Substitutions in a minibinder against Spore-associated protein A

The starting design was a 64-residue minibinder of three helices, modelled against Spore-associated protein A from Streptomycetaceae. Its first two helices and the loop between them lay across a tyrosine-rich surface of target strands and neighbouring loops. All structures and binding effects described here were computed predictions, and experiments might show something different.

The target sequence, possibly one domain of the protein: MSRSTNLRRGIAALAVATAATATLALGTGSASAVTGGTYCGATQQVDGDVYAQVCLNVSGYAAQASLHVTNHGSHSITGVAYINHNGSYEATTSCGGMTASDPGSYCSTPWDYIGNGGYAQGQAYLYIDGSYYGRFFSPSEYIG

The starting binder sequence: QERFDEDGPVSLERLIALSARVAHRLNVDMEESPRVLEETRSEVDGMSERAVYESFEEFIRRRQ

Backbone model:
């Protein structure tokens, strides 16, 4: 089994970017501040038998991004998760060995201090069998 | 701070981690991480971790 089948899967990244654009209705109204909770993006099917979702966990003035991957095949999956804090990328974390089908595997960042009045969004991307499959997003939350 | 493993060939998981670390350290869009790996993967084959990291950094800086 070759780790790389020389698949040119970079094209899938464009579809993920389109979904992310639909969730970024920035500046259209007053944001409700959050001080806790878990805020998840859509679960997306990736390459037939892999599913990915990014959640943002919030506690006080801190946030944590968590990439959840469900692997129903024999795929080798590596994820990278991080937090977009007002356009700056923080808490970047790499995770390997994401092999579980039920309930899946999680790749979580450390808790990251955002502060009162900042925006935080969990982001992640993943490689499946050596090929890049684009980015996944939580909602962006206003921390207060 | 990342310490480089100088004893063996760099695995794909490690290449992914290094490219993410470079993009993070340079404070650029994290999309640069998969881009640099995709564009340079064959060129960095067989290099030490330090040499790979420096190649990723140079590649990203040229694009800025």
């Amino acid at each position: 089994m070759s780790r790389s089948t020389n698949l040119r899967r970079g094209i899938a990244a464009l579809a993920v970017a389109t979904a992310a654009t639909a969730t970024l209705a920035l500046g259209t109204g007053s944001a409700s501040a959050v001080t806790g909770g878990t805020y998840c993006g859509a679960t997306q099917q990736v390459d037939g038998d892999v599913y990915a979702q990014v959640c943002l966990n919030v506690s006080g003035y801190a946030a944590q991004a968590s990439l959840h991957v469900t692997n129903h095949g024999s795929h080798s999956i590596t994820g990278v998760a991080y937090i977009n804090h007002n356009g700056s990328y923080e808490a970047t974390t790499s995770c390997g060995g994401m092999t579980a089908s039920d309930p899946g595997s999680y790749c979580s960042t450390p808790w990251d201090y955002i502060g009162n009045g900042g925006y935080a969004q969990g982001q992640a991307y993943l490689y499946i069998d050596g090929s890049y499959y684009g980015r996944f997003f939580s909602p962006s939350e206003y921390i207060g | 701070q990342e310490r480089f493993d100088e004893d063996g060939p760099v695995s794909l998981e490690r290449l992914i981690a290094l490219s993410a670390r470079v993009a993070h350290r340079l404070n650029v869009d994290m999309e640069e991480s998969p881009r640099v790996l995709e564009e340079t993967r064959s060129e960095v084959d067989g290099m030490s971790e330090r040499a790979v990291y420096e190649s990723f950094e140079e590649f990203i800086r040229r694009r800025q």

On binder helix 1, Leu12 rested against target Gly130, Ile16 against target Thr78 and Tyr127, and Ala20 against target Val80. Binder His24 lay on target Glu90 and Thr92, hydrogen bonding to the latter. In the binder's loop, Asp29 touched target Tyr89 and formed a salt bridge with target Arg135.

On binder helix 2, Met30 nestled against target Tyr82, Tyr89 and Thr92, while Glu31 also paired with target Arg135. Binder Ser33 hydrogen bonded to target Tyr125, Pro34 met target Tyr125 and Tyr132, Leu37 leaned on target Tyr127, and Arg41 hydrogen bonded to the backbone of target Gly130. This design was the first running best, and every substitution below was made in the binder.

Step 1 combined p.Glu13Asp in helix 1 with p.Ser33Met in helix 2, and the predicted grip on the target loosened. Glu13 had only grazed target Thr78, Gly96 and Gly97, whereas the shorter aspartate hydrogen bonded to Thr78. Met33, lacking a hydroxyl, lost the hydrogen bond to target Tyr125 and scarcely touched that ring. Elsewhere, binder Met30 gained contact with Tyr125, but binder Asp29 lost its salt bridge to target Arg135. The polar losses may have outweighed the gains, though neither substitution could be blamed alone. Both were dropped.

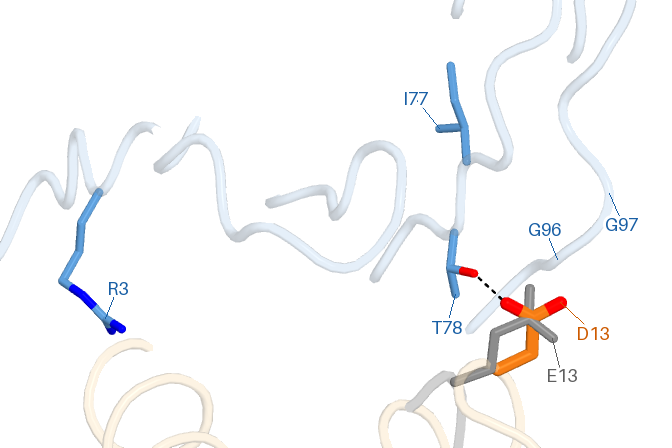
The p.Glu13Asp site, with the old side chain in gray, the new one in orange, and target residues including Thr78, Gly96 and Gly97 in blue. Dashes in these pictures mark polar contacts in a single prediction; some don't hold up in repeat predictions, and the text doesn't count them.

Step 2 paired p.Leu12Phe in helix 1 with p.Glu58Arg in helix 3, and modelled engagement of the target intensified. Leu12 had reached only target Gly130, while Phe12 kept that contact and added target Tyr127. A flat aromatic ring can lie against both a tyrosine and the exposed backbone of a glycine, which made it the likelier source of the gain. Position 58 had no lasting target contact before or after, but an effect of its charge reversal could not be excluded. Both substitutions entered the running best.

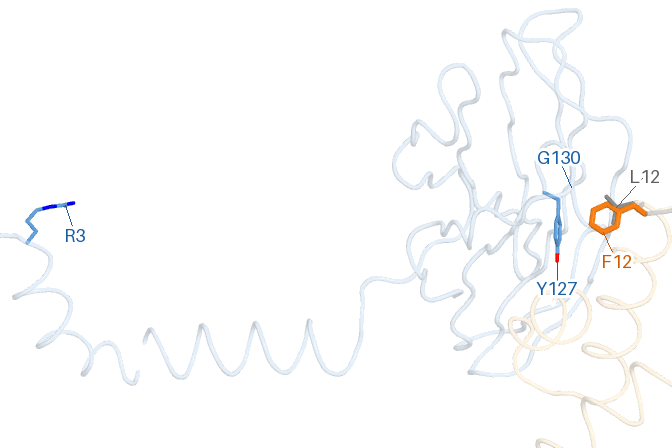
The p.Leu12Phe site with target Arg3, Tyr127 and Gly130.

Step 3 introduced p.Asn27Gly in the loop, giving a binder predicted to be about equivalent to the running best. Neither asparagine nor glycine made steady contact with the target, so removing the side chain apparently cost the interface little. The substitution was not kept at this step.

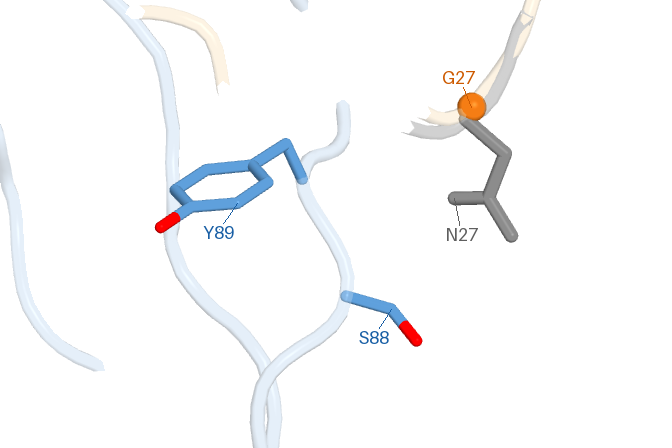
The p.Asn27Gly site with target Ser88 and Tyr89.

For step 4, p.Ala20Phe in helix 1, the predicted outcome was a large loss of affinity. The methyl group of Ala20 had fitted against target Val80, and with phenylalanine there the binder could no longer be placed reliably on the target. Both side chains are hydrophobic, so size was the probable difficulty: where a helix lies close to a strand, a large ring can force the surfaces apart. Alanine stayed.

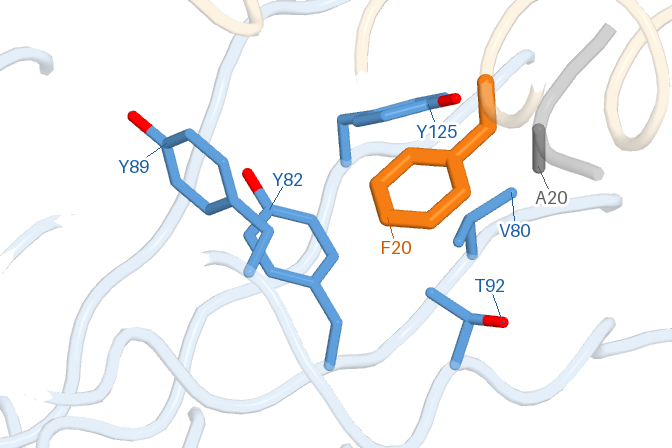
The p.Ala20Phe site with target Val80, Tyr82, Tyr89, Thr92 and Tyr125.

Step 5 made p.Glu13Arg and p.Ala17Ser, both in helix 1, and the computed grip loosened sharply. In the running best, Glu13 lay against target Gly96 and hydrogen bonded to the backbone of target Gly97. Arg13 touched target Thr78 and Gly96 but lacked that bond. Ser17 gained a hydrogen bond to target Ser94, which alanine had merely brushed. Reversing a charge or partly burying a hydroxyl may have been costly, but these contacts did not explain so large a decline. The pair was discarded.

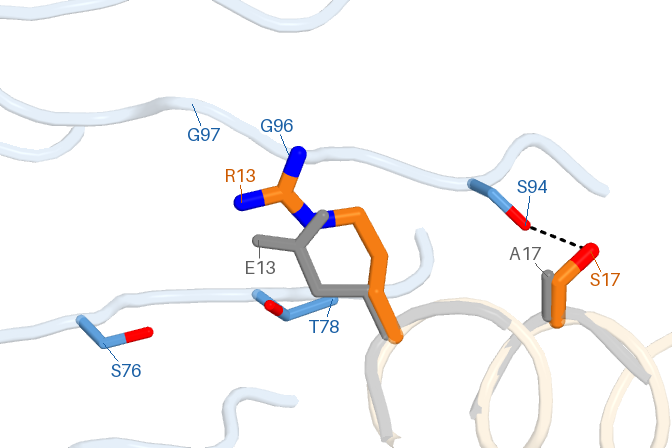
The p.Glu13Arg and p.Ala17Ser sites with target Ser76, Thr78, Ser94, Gly96 and Gly97.

Step 6 brought p.Ser33Asn and p.Glu38Tyr into helix 2, and predicted engagement waned greatly. Ser33 had hydrogen bonded to target Tyr125, while Glu38 had no stable partner on the target. The variant yielded no trustworthy bound arrangement, so its contacts could not be read. Both replacements were larger and may have crowded the target's tyrosines, but their effects could not be separated. Neither was retained.

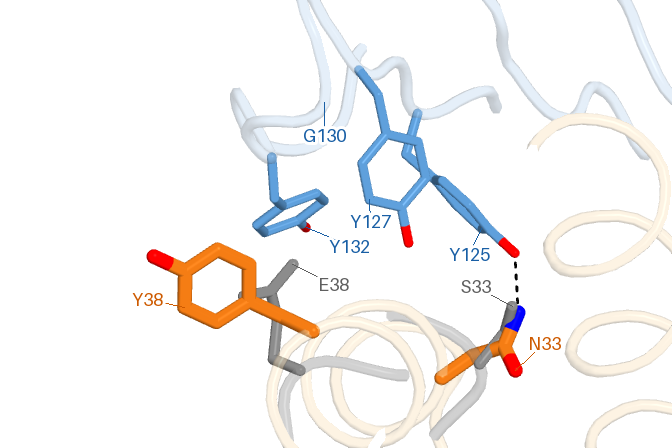
The p.Glu38Tyr and p.Ser33Asn sites with target Tyr125, Tyr127, Gly130 and Tyr132.

Step 7 placed p.Asn27Val in the loop and, relative to the running best, made a far poorer binder in the prediction. Valine, like asparagine, had no persistent target contact, yet nearby binder Asp29 lost its contact with target Tyr89. Asparagine and glycine both adopt backbone angles that are difficult for a beta-branched residue, so valine may have distorted the loop. That reading also fitted the tolerance of glycine in step 3. The running best stood.

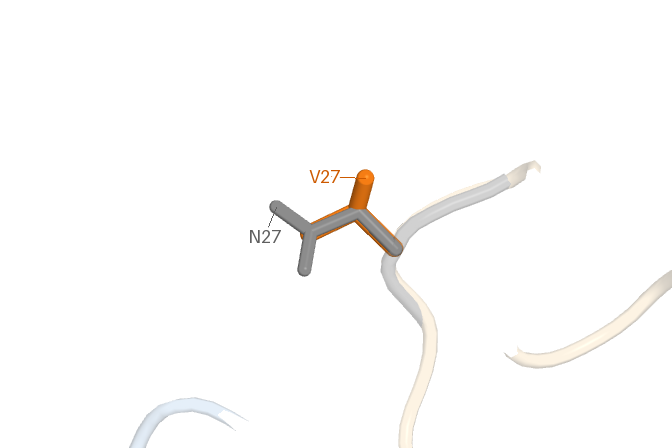
The p.Asn27Val site, with the old binder laid onto the new pose and no target residue near enough to draw.

For step 8, p.Phe12Leu in helix 1 with p.Glu38Asn in helix 2, the computed result was a steep fall in affinity. The ring that had covered target Tyr127 and Gly130 was gone, and no dependable complex emerged. Leucine had been workable in the starting design, which suggested that Asn38 shared responsibility. Although Glu38 had no steady hold on the target, asparagine favours helices less than glutamate does and might have unsettled helix 2. Both substitutions were left behind.

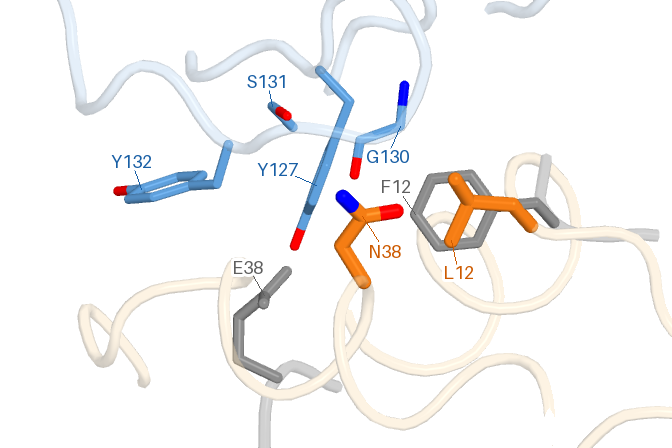
The p.Phe12Leu and p.Glu38Asn variant laid onto the earlier pose, with target Tyr127, Gly130, Ser131 and Tyr132.

Step 9 joined p.Ile16Val and p.Ala20Lys in helix 1 with p.Arg41Leu in helix 2, and the modelled grip slackened severely. The binder's position on the target became uncertain. Valine shortened the side chain that had met target Thr78 and Tyr127, lysine put length and charge where alanine had met target Val80, and a leucine side chain could not replace arginine's hydrogen bond to the target Gly130 backbone. Any of these might have hurt, and none was carried forward.

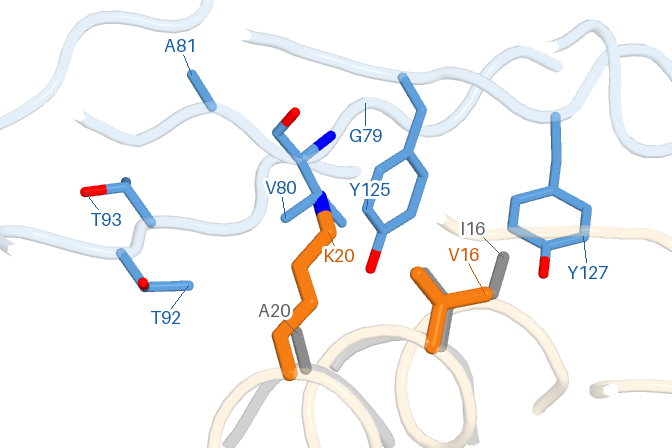
The p.Ile16Val and p.Ala20Lys sites laid onto the earlier pose, with target residues including Val80, Thr92, Tyr125 and Tyr127.

Step 10 combined p.Asn27Gly in the loop with p.Ser55Ala and p.Phe59His in helix 3, and computed engagement strengthened. None of these positions contacted the target consistently in either form, so direct contacts offered no explanation. Since Gly27 alone had made little difference, the helix 3 substitutions probably contributed, by themselves or together with it. Alanine's preference for helices was one possible factor. All three entered the running best.

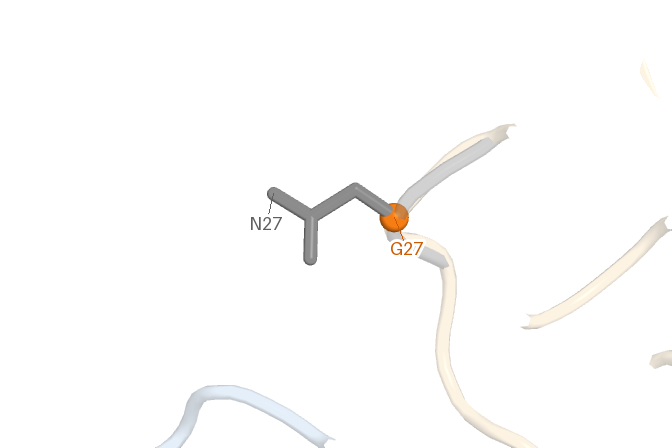
The p.Asn27Gly site, with the old binder laid onto the new pose and no target residue close enough to show.

Step 11 tried p.Ala20Gln in helix 1, and the variant was predicted to bind much more poorly than the running best. Where Ala20 had sat against target Val80, glutamine left the binder without a credible placement. An aromatic and a polar replacement had now each fared badly alone, as had a charged one in combination, pointing to limited room as the shared cause. Ala20 was kept.

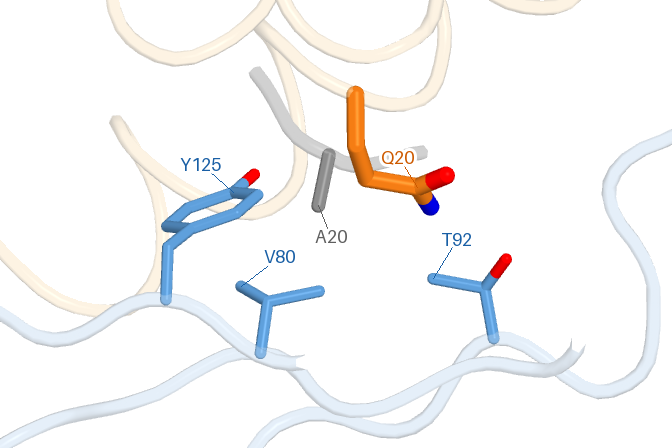
The p.Ala20Gln site with target Val80, Thr92 and Tyr125.

For step 12, p.Ser33Gly in helix 2, the predicted outcome was a gain of affinity. Glycine gave up the hydrogen bond to target Tyr125 and only skimmed that residue. However, binder Glu31 gained a hydrogen bond to target Tyr132, and contacts seen in earlier designs returned between binder Glu13 and target Gly96 and between binder Met30 and target Thr92. Glycine usually costs helix stability, but here it may have let the binder settle closer. The results with the larger methionine and asparagine agreed with that idea, though neither was tested alone. Gly33 joined the running best.

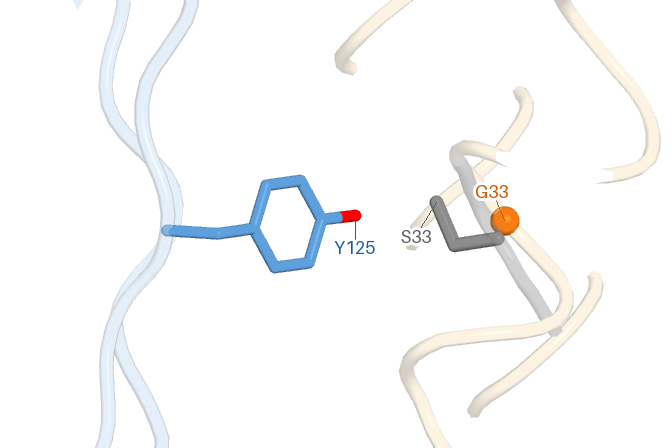
The p.Ser33Gly site with target Tyr125.

Step 13 paired p.Phe12Met in helix 1 with p.Leu37Asn in helix 2, and the expected grip weakened drastically. Phe12 and Leu37 had both pressed on target Tyr127, with Phe12 also covering target Gly130. No convincing binding geometry was found for the variant. Exchanging a ring for a flexible chain and a hydrophobic group for an amide plausibly dismantled the packing around that tyrosine, although each substitution's share was unknown. Neither was adopted.

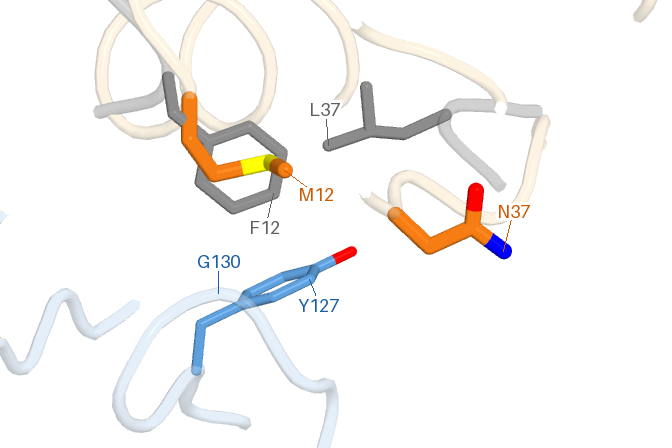
The p.Phe12Met and p.Leu37Asn variant laid onto the earlier pose, with target Tyr127 and Gly130.

Step 14 made p.His24Met in helix 1 and p.Glu31Asp in helix 2, and predicted engagement persisted roughly unchanged. Met24 lost histidine's hydrogen bond to target Thr92, but still lay on target Glu90 and Thr92 and also reached Tyr89. Asp31 preserved the packing and salt bridge with target Arg135 while losing the bond to target Tyr132. Binder Glu13, Met30 and Leu37 lost contact with target Gly96, Thr92 and Tyr127, respectively. The new packing may have compensated, though the contacts did not fully explain the even result. The running best was unchanged.

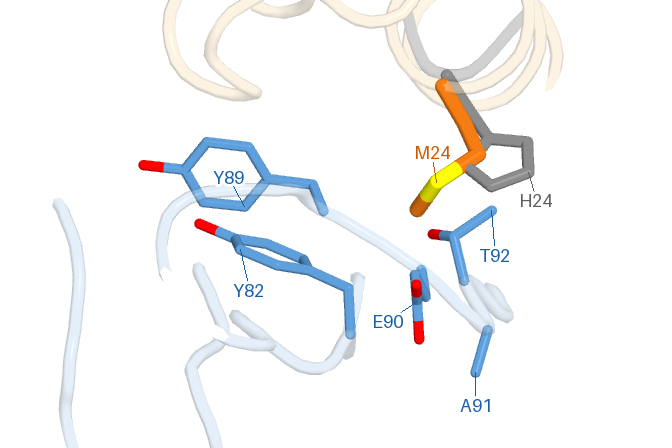
The p.His24Met site with target Tyr82, Tyr89, Glu90, Ala91 and Thr92.

Step 15 put p.Met30Phe and p.Pro34Val into helix 2, producing a poorer predicted binder than the running best. Phe30 kept methionine's contacts with target Tyr82, Tyr89 and Thr92 and added Tyr125. Val34, like proline, met target Tyr125 and Tyr132, and binder Glu38 gained a hydrogen bond to target Tyr127. Against this, binder His24 lost its packing on target Glu90 and Thr92 along with its hydrogen bond. Added bulk on helix 2 may have lifted that part of helix 1 away. The pair was set aside.

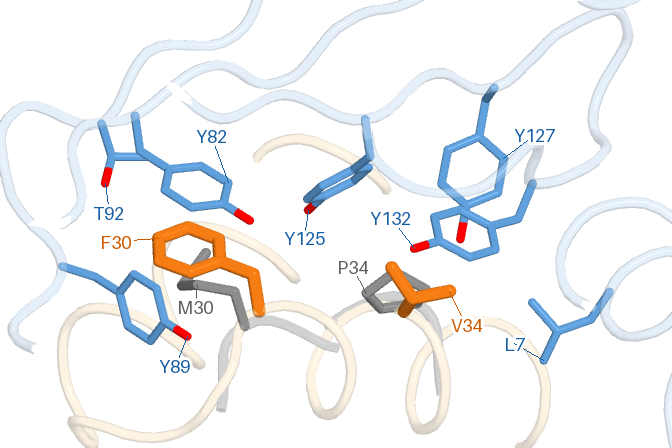
The p.Met30Phe and p.Pro34Val sites, with the old binder laid onto the new pose and target residues including Tyr82, Tyr89, Thr92, Tyr125 and Tyr132.

For step 16, p.His24Met in helix 1 with p.Met30Phe and p.Pro34Leu in helix 2, the modelled outcome was a heavy loss of affinity. The original residues had covered target Glu90, Thr92, Tyr82, Tyr89, Tyr125 and Tyr132, and the variant could not be seated with any certainty. Met24 and Phe30 had each allowed a bound arrangement in other combinations, so either Leu34 or the combined reshaping may have spoiled the fit. None of these substitutions was kept.

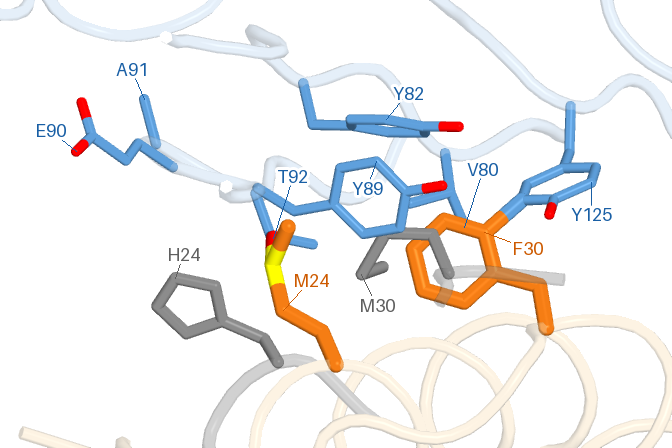
The p.Met30Phe and p.His24Met sites with target residues including Tyr82, Tyr89, Glu90, Thr92 and Tyr125.

The overall best was the design from step 12: QERFDEDGPVSFERLIALSARVAHRLGVDMEEGPRVLEETRSEVDGMSERAVYEAFERHIRRRQ

It carried p.Leu12Phe, p.Asn27Gly, p.Ser33Gly, p.Ser55Ala, p.Glu58Arg and p.Phe59His. It was predicted to bind far better than the starting design, and its interface was modelled with confidence.

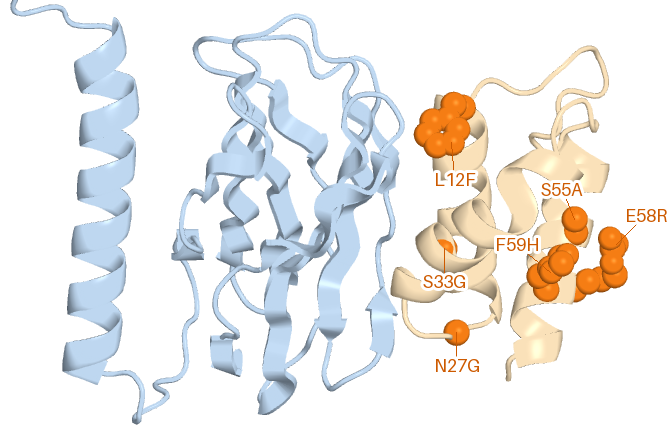
The whole final complex, with the target in pale blue, the binder in pale orange, and side chains that differ from the start as orange spheres.

The predictions favoured a binder that surrounded target Tyr127 with hydrophobic side chains: an aromatic ring at binder position 12 and aliphatic groups at 16 and 37. Binder Met30 and Pro34 covered the other interface tyrosines, and enlarging them together was disfavoured. Polar contacts completed the interface, with acidic binder residues at 29 and 31 facing target Arg135, binder Arg41 bonding to the target Gly130 backbone, and binder His24 bonding to target Thr92. Methionine at 24 with aspartate at 31 was a tolerated alternative.

The predictions also favoured very small binder residues at two sites, alanine at 20 against target Val80 and glycine at 33 beside target Tyr125. The clearest things to avoid were a larger side chain at 20 and valine at loop position 27, where glycine or asparagine was accepted. Keeping glutamate at binder positions 13 and 38 appeared preferable too, though that evidence came only from paired substitutions.